Designing a minibinder against alkylmercury lyase

The binder covered a surface made mostly of two loops on alkylmercury lyase from Mycobacteriaceae. It was a helical minibinder of 86 residues, with its third and fourth helices facing the enzyme. None of these binders was made or tested, so all structures and binding effects are predictions.

Target sequence: MRVEILSSSDCPNAAAAHELLVDCLAVLGIDTAIVERVGPFPSPSVLIDGTDVMCPDQPPTGDFCRLDLPTRELIFAALRRAVAAES

Starting binder: MIHLRDAIRELEAVQNSGKSWQTKQRDTLQVVQKHIDIVKGLPMREMYDLLMHAKKMVSKSKTEAEVRNLLTVIIHDLRKMLRRAQ

Predicted complex (target, then binder):
């Protein structure tokens, strides 16, 4: 699976989302590198196999800092689906 | 536009007010609601959506860190909108 985090420079929430993603991977025992991308993105955006865990029906477009973070539950659900799809 | 500048100015005044975080939370909600009411009839969907989301997130806040972070992020996003409008 491919695990990505998109961030914009200056967004105060990017570090918190990165930390949460690292913790979720560790809890589920997933040994996958996180691809970090900095640019004009909705920040932070956690992508599992190219799909934003908060907005799976839409590509991550725009250049803004999100008021909310992906929740642990959303990240777990997306990671579990990706693990199951690889079986 | 003038509504973006006004919202930024008012929220920065709350951020810099030196008041308790609970007062800042209340004052932020008042500013956010005022600007929701101003822009809801205008073609300013991005600002309206941000302010509606801000209202929800600020009203749920329970700590100083949450209020401080939300104020910073809301102002940051409004400034990005303003830069794109220039």

One target loop ran from S8 to P12, just before the helical N13, and the other from D63 to D68. Each candidate was built from, and compared with, the best design so far, called the reference. Substitutions always refer to the binder.

With L50→G and K80→F, the predicted complex seemed far more loosely bound. L50, on helix 3, had rested against target L67, while K80, on helix 4, had hydrogen-bonded to target S8 and formed a salt bridge with D63. Glycine has no side chain and phenylalanine no charge, so either loss might explain why the candidate had no reliable placement.

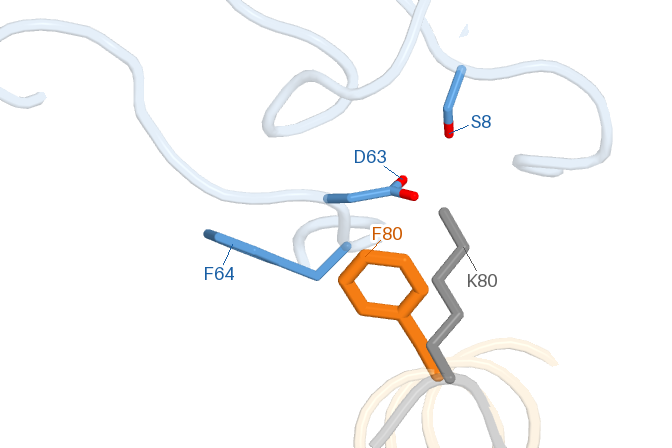
K80→F, laid onto the earlier design's pose near target S8, D63 and F64, with the old side chain gray, the new one orange and target residues blue. These views use one predicted model apiece and draw its polar contacts as dashes; a bond that most other predictions lack is treated as absent in the text.

The H53→Q and R84→I variant was predicted to bind about as well as the reference. On helix 3, glutamine met target L67 as histidine had. On helix 4, isoleucine gave up arginine's hydrogen bond to the backbone of target D63, suggesting that this bond mattered little.

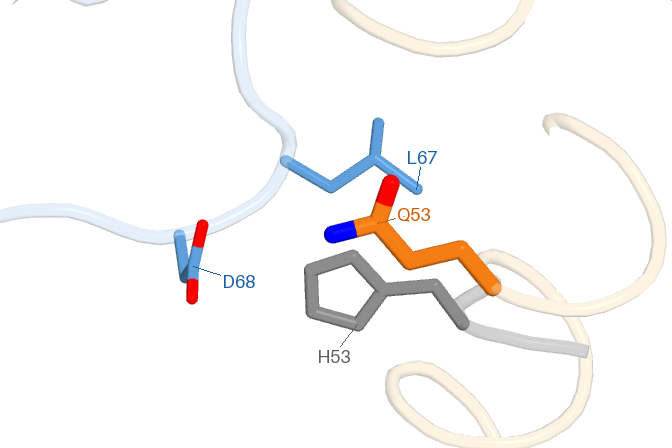
H53→Q beside target L67 and D68.

As far as predicted binding went, M57→Y with L70→M was about neutral. Y57, on helix 3, still covered target L67 and D68, and M70, on helix 4, still met L67. Binder L50 and H53 lost touch with that leucine, so the packing around it appeared adaptable.

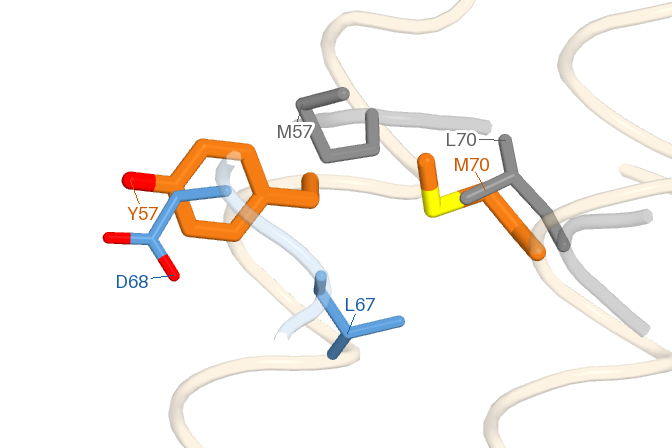
M57→Y and L70→M beside target L67 and D68.

For R5→K with H53→D, the prediction was essentially no change from the reference. Position 5, on helix 1, had no lasting target contact with either residue. The short aspartate only grazed target L67, which implied that histidine's contact there had contributed little.

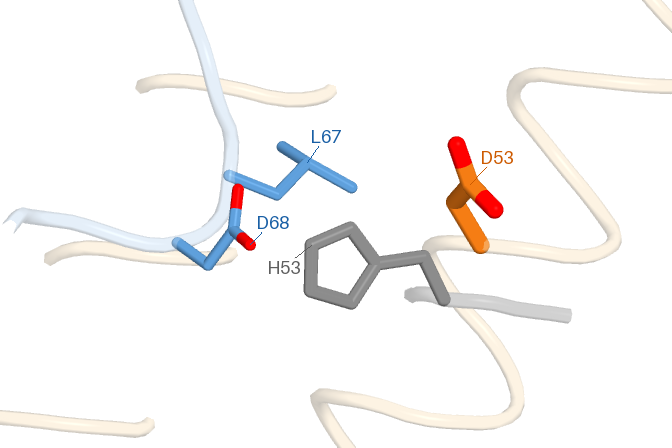
H53→D beside target L67 and D68.

Introducing M1→S and L50→F left predicted binding about where it was. The binder's first residue, in a loop, stayed clear of the target, and phenylalanine took over leucine's contact with target L67. One hydrophobic side chain apparently served as well as the other.

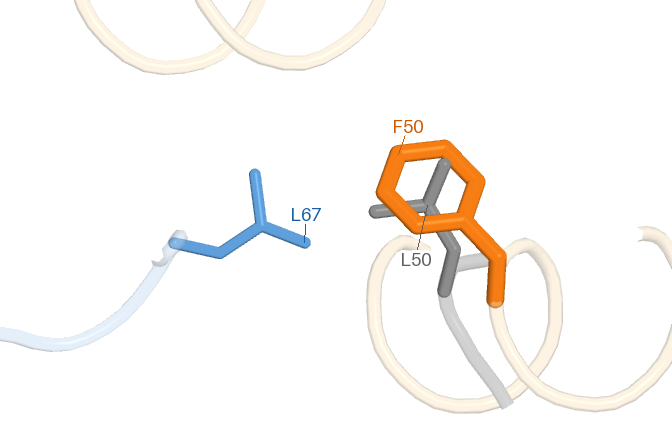
L50→F beside target L67.

With L70→V and K80→H, the modelled complex seemed much looser. No dependable pose emerged. Valine is shorter than the leucine that had reached target L67, and histidine, shorter than lysine and mostly uncharged, probably could not reproduce its links to target S8 and D63.

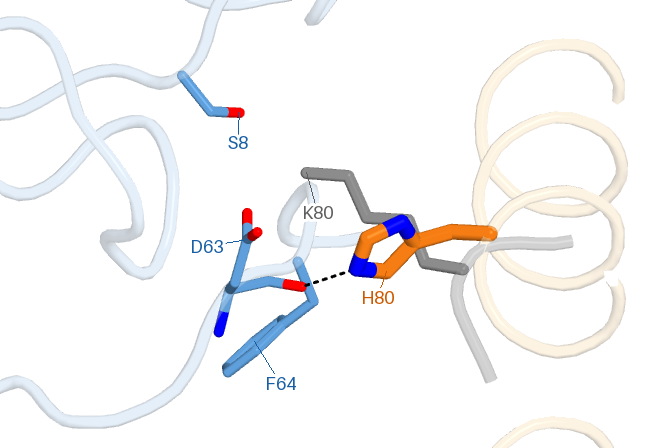
K80→H near target S8, D63 and F64.

The H53→Y, I74→V and D77→N variant was predicted to bind far better, and became the reference. Where histidine had only leaned on target L67, tyrosine lay against L67 and D68 and hydrogen-bonded to the backbone of both and to the D68 side chain. On helix 4, V74 kept the contact with L67, and N77 kept the packing and backbone hydrogen bond at target C65 while removing a negative charge facing an acidic surface. Binder H76 also reached C65, and L50 left L67. The new bonds and the lost charge were both plausible causes, but were not separated.

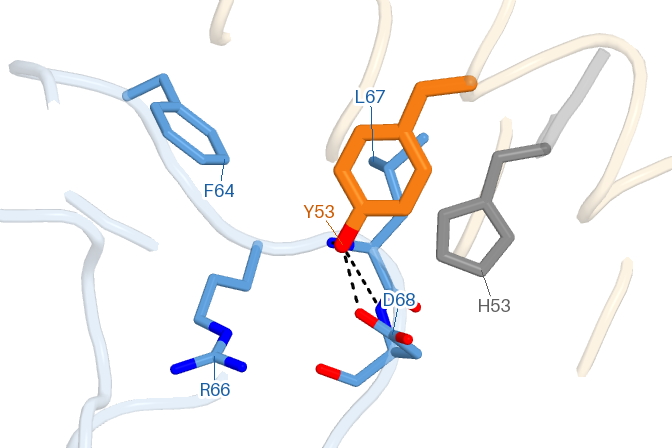
H53→Y among target F64, R66, L67 and D68.

For predicted binding, A54→V with N77→R was strongly detrimental. A54, on helix 3, had just brushed target L67, and N77 had fitted against C65. Both replacements were larger and may have crowded the target loop, although the pose was too uncertain to tell.

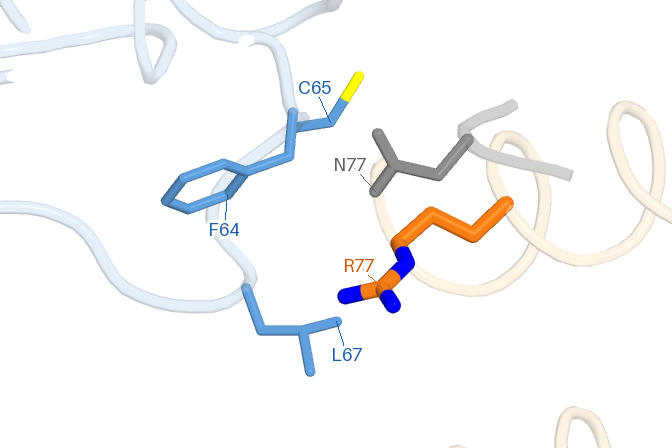
N77→R near target F64, C65 and L67.

For Y53→H, N69→T and L70→Y, the prediction was a large step back from the reference. Histidine still touched target L67 but lacked tyrosine's hydrogen bonds. On helix 4, threonine lost asparagine's hydrogen bond to target N13. Y70 met L67, but binder M57 and V74 no longer did, perhaps displaced by the ring, and H76 left target C65.

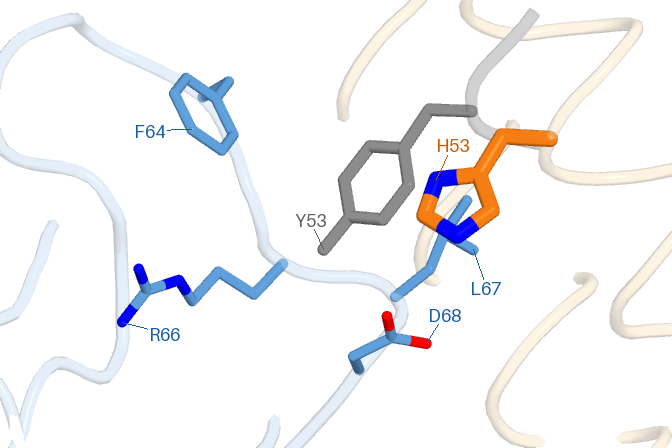
Y53→H among target F64, R66, L67 and D68.

Introducing Y53→V, N69→E and T72→F sharply lowered predicted binding. The candidate could not be placed with any certainty. Valine could not supply tyrosine's hydrogen bonds, glutamate put a charge where asparagine had bonded to target N13, and phenylalanine added bulk where T72, on helix 4, had met target P12. Any of these might have been responsible.

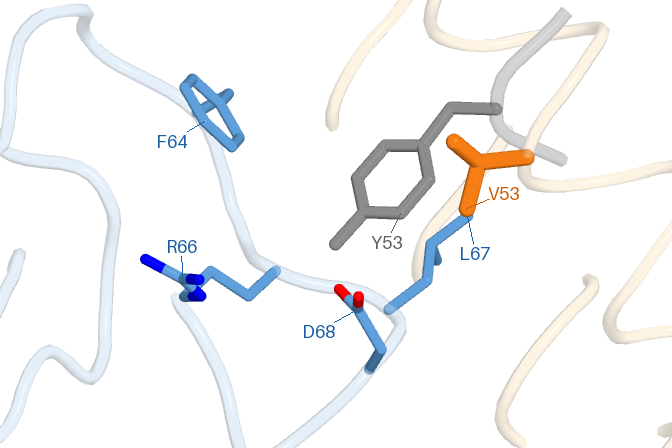
Y53→V near target F64, R66, L67 and D68.

With A54→G and N77→S, the computed complex seemed far less tightly bound. Again the pose was unresolved. Serine may have been too short to hold target C65, and glycine, besides removing a light touch on L67, tends to destabilize helices. Both enlarging and shrinking this pair had now fared poorly.

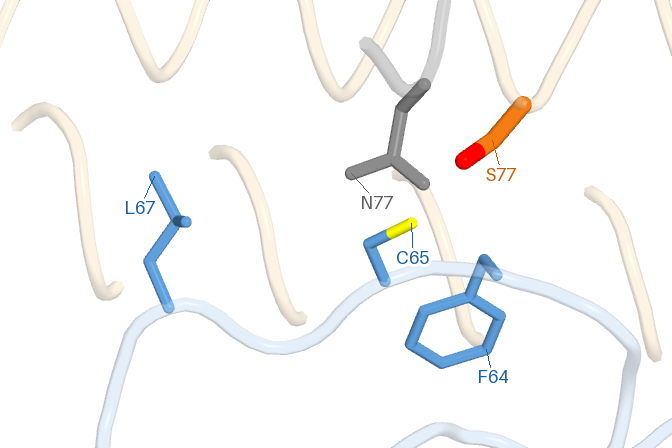
N77→S near target F64, C65 and L67.

The M57→W, V74→R and R84→H variant was predicted to bind much worse. It had no trustworthy pose. Tryptophan added bulk over target L67 and D68, arginine brought charge to valine's hydrophobic contact with L67, and histidine was unlikely to keep the salt bridge that R84 made with target D63 in this reference.

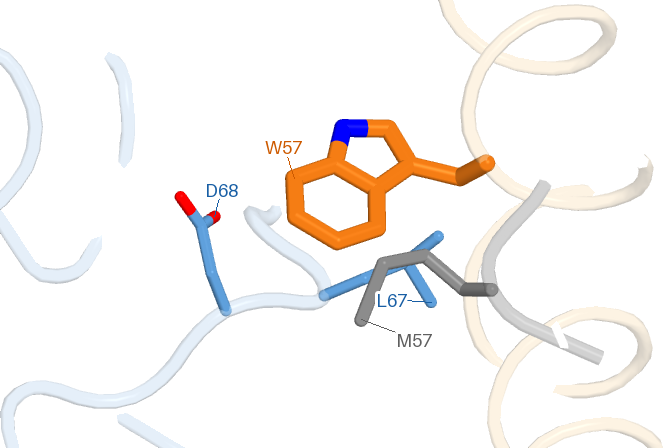
M57→W near target L67 and D68.

In terms of predicted binding, E46→R, Y53→F and H76→Y together were very harmful. Position 46, on helix 3, lost its faint contact with target D63. F53 still covered target L67 and D68 but, lacking the hydroxyl, made no hydrogen bonds. On helix 4, Y76 added target C11 to histidine's contacts with D10, P12 and C65, and its backbone hydrogen bond moved from D10 to S9. Binder L50 regained L67, while K80 lost its bond to S8. The missing polar contacts may have outweighed the extra packing.

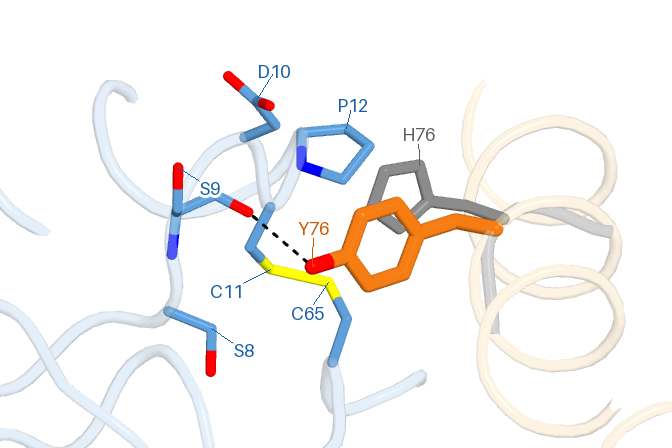
H76→Y among target S8, S9, D10, C11, P12 and C65.

For M1→S with H76→F, the prediction was an improvement on the reference, and both substitutions were carried forward. S1 had no steady contact with the target. F76 gave up histidine's hydrogen bond to the backbone of target D10 but lay across D10, C11, P12 and C65. A nonpolar ring plausibly suited the proline and cysteines, although this substitution was not tried alone.

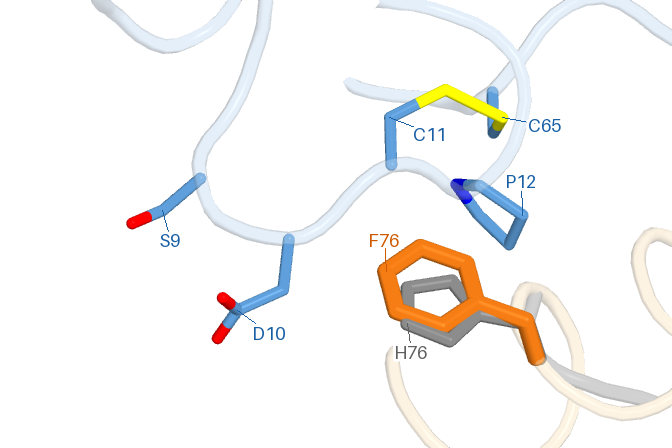
H76→F among target S9, D10, C11, P12 and C65.

Introducing A54→V and K80→H greatly reduced predicted binding. V54 now pressed on target L67, but binder V74 lost that contact and N69 lost its bond to target N13. H80 touched and hydrogen-bonded to target D63, without lysine's salt bridge or its bond to S8. As before, lysine's reach and charge seemed hard to replace, though V54 may also have shifted the binder.

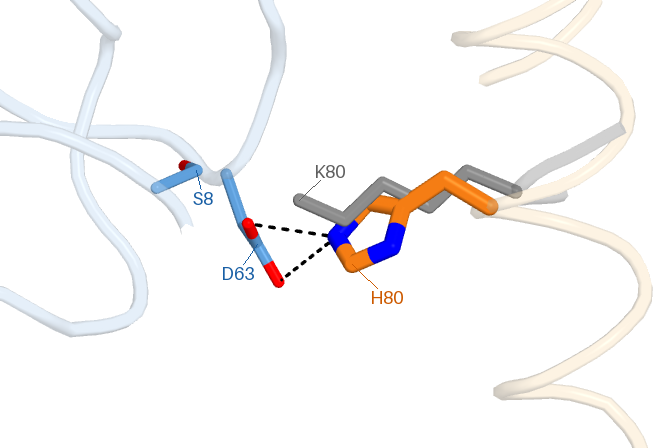
K80→H beside target S8 and D63.

With Y53→F, F76→I and N77→S, the predicted complex seemed much more weakly held. F53 kept tyrosine's packing without its hydrogen bonds, I76 no longer reached target C11, and S77 scarcely met C65 and lost the backbone bond. Binder T72 also left target P12. New salt bridges from binder K80 and R83 to target D10 apparently did not compensate.

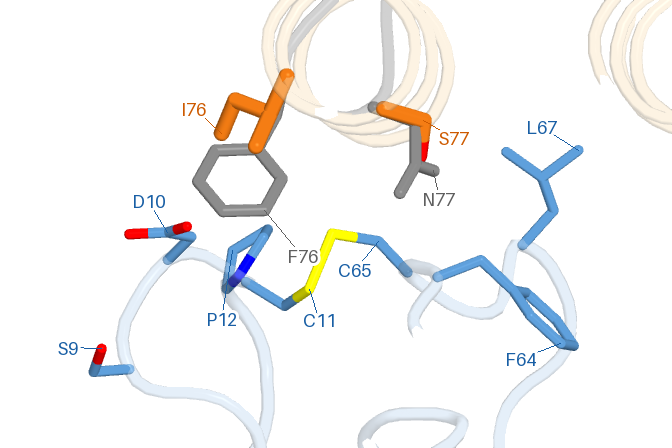
F76→I and N77→S among target S9, D10, C11, P12, F64, C65 and L67.

The Y53→R and V74→I variant was predicted to bind far worse. Arginine touched target L67 but lost the D68 contact and all of tyrosine's hydrogen bonds. I74, the starting residue, met L67 as valine had, and binder L50 returned to it. The lost bonds were the likelier cause, though the substitutions were not separated.

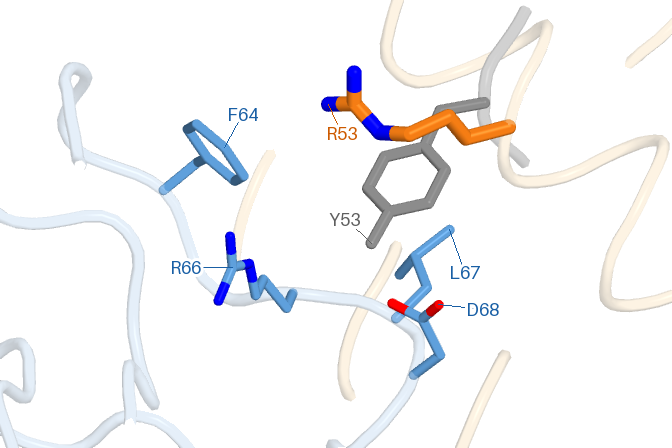
Y53→R among target F64, R66, L67 and D68.

The best design overall carried M1→S, H53→Y, I74→V, H76→F and D77→N. It was predicted to bind far better than the starting binder, with a confidently modelled interface.

Final binder: SIHLRDAIRELEAVQNSGKSWQTKQRDTLQVVQKHIDIVKGLPMREMYDLLMYAKKMVSKSKTEAEVRNLLTVVIFNLRKMLRRAQ

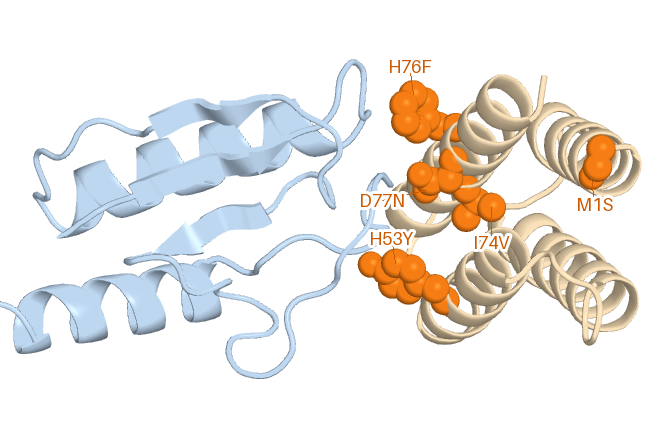
The final complex, with the target pale blue, the binder pale orange and side chains that differ from the start as orange spheres.

The predictions favored a binder that surrounded target L67 with mostly nonpolar side chains, here M57, L70, V73 and V74, and set a hydrophobic ring, F76, over target C11, P12 and C65 beside the small T72. Around this packing they favored well-placed polar groups: tyrosine at 53 for target L67 and D68, asparagine at 77 for the C65 backbone, asparagine at 69 for N13, and lysine at 80 for S8 and D63.

Binder positions 1, 5, 50 and 84 appeared more tolerant, and Y57 with M70 was also accommodated. The changes to avoid were replacing Y53 or K80, resizing A54 or N77, disturbing N69, and putting charge at 74. Since every candidate combined substitutions, these preferences remained inferences from the predictions.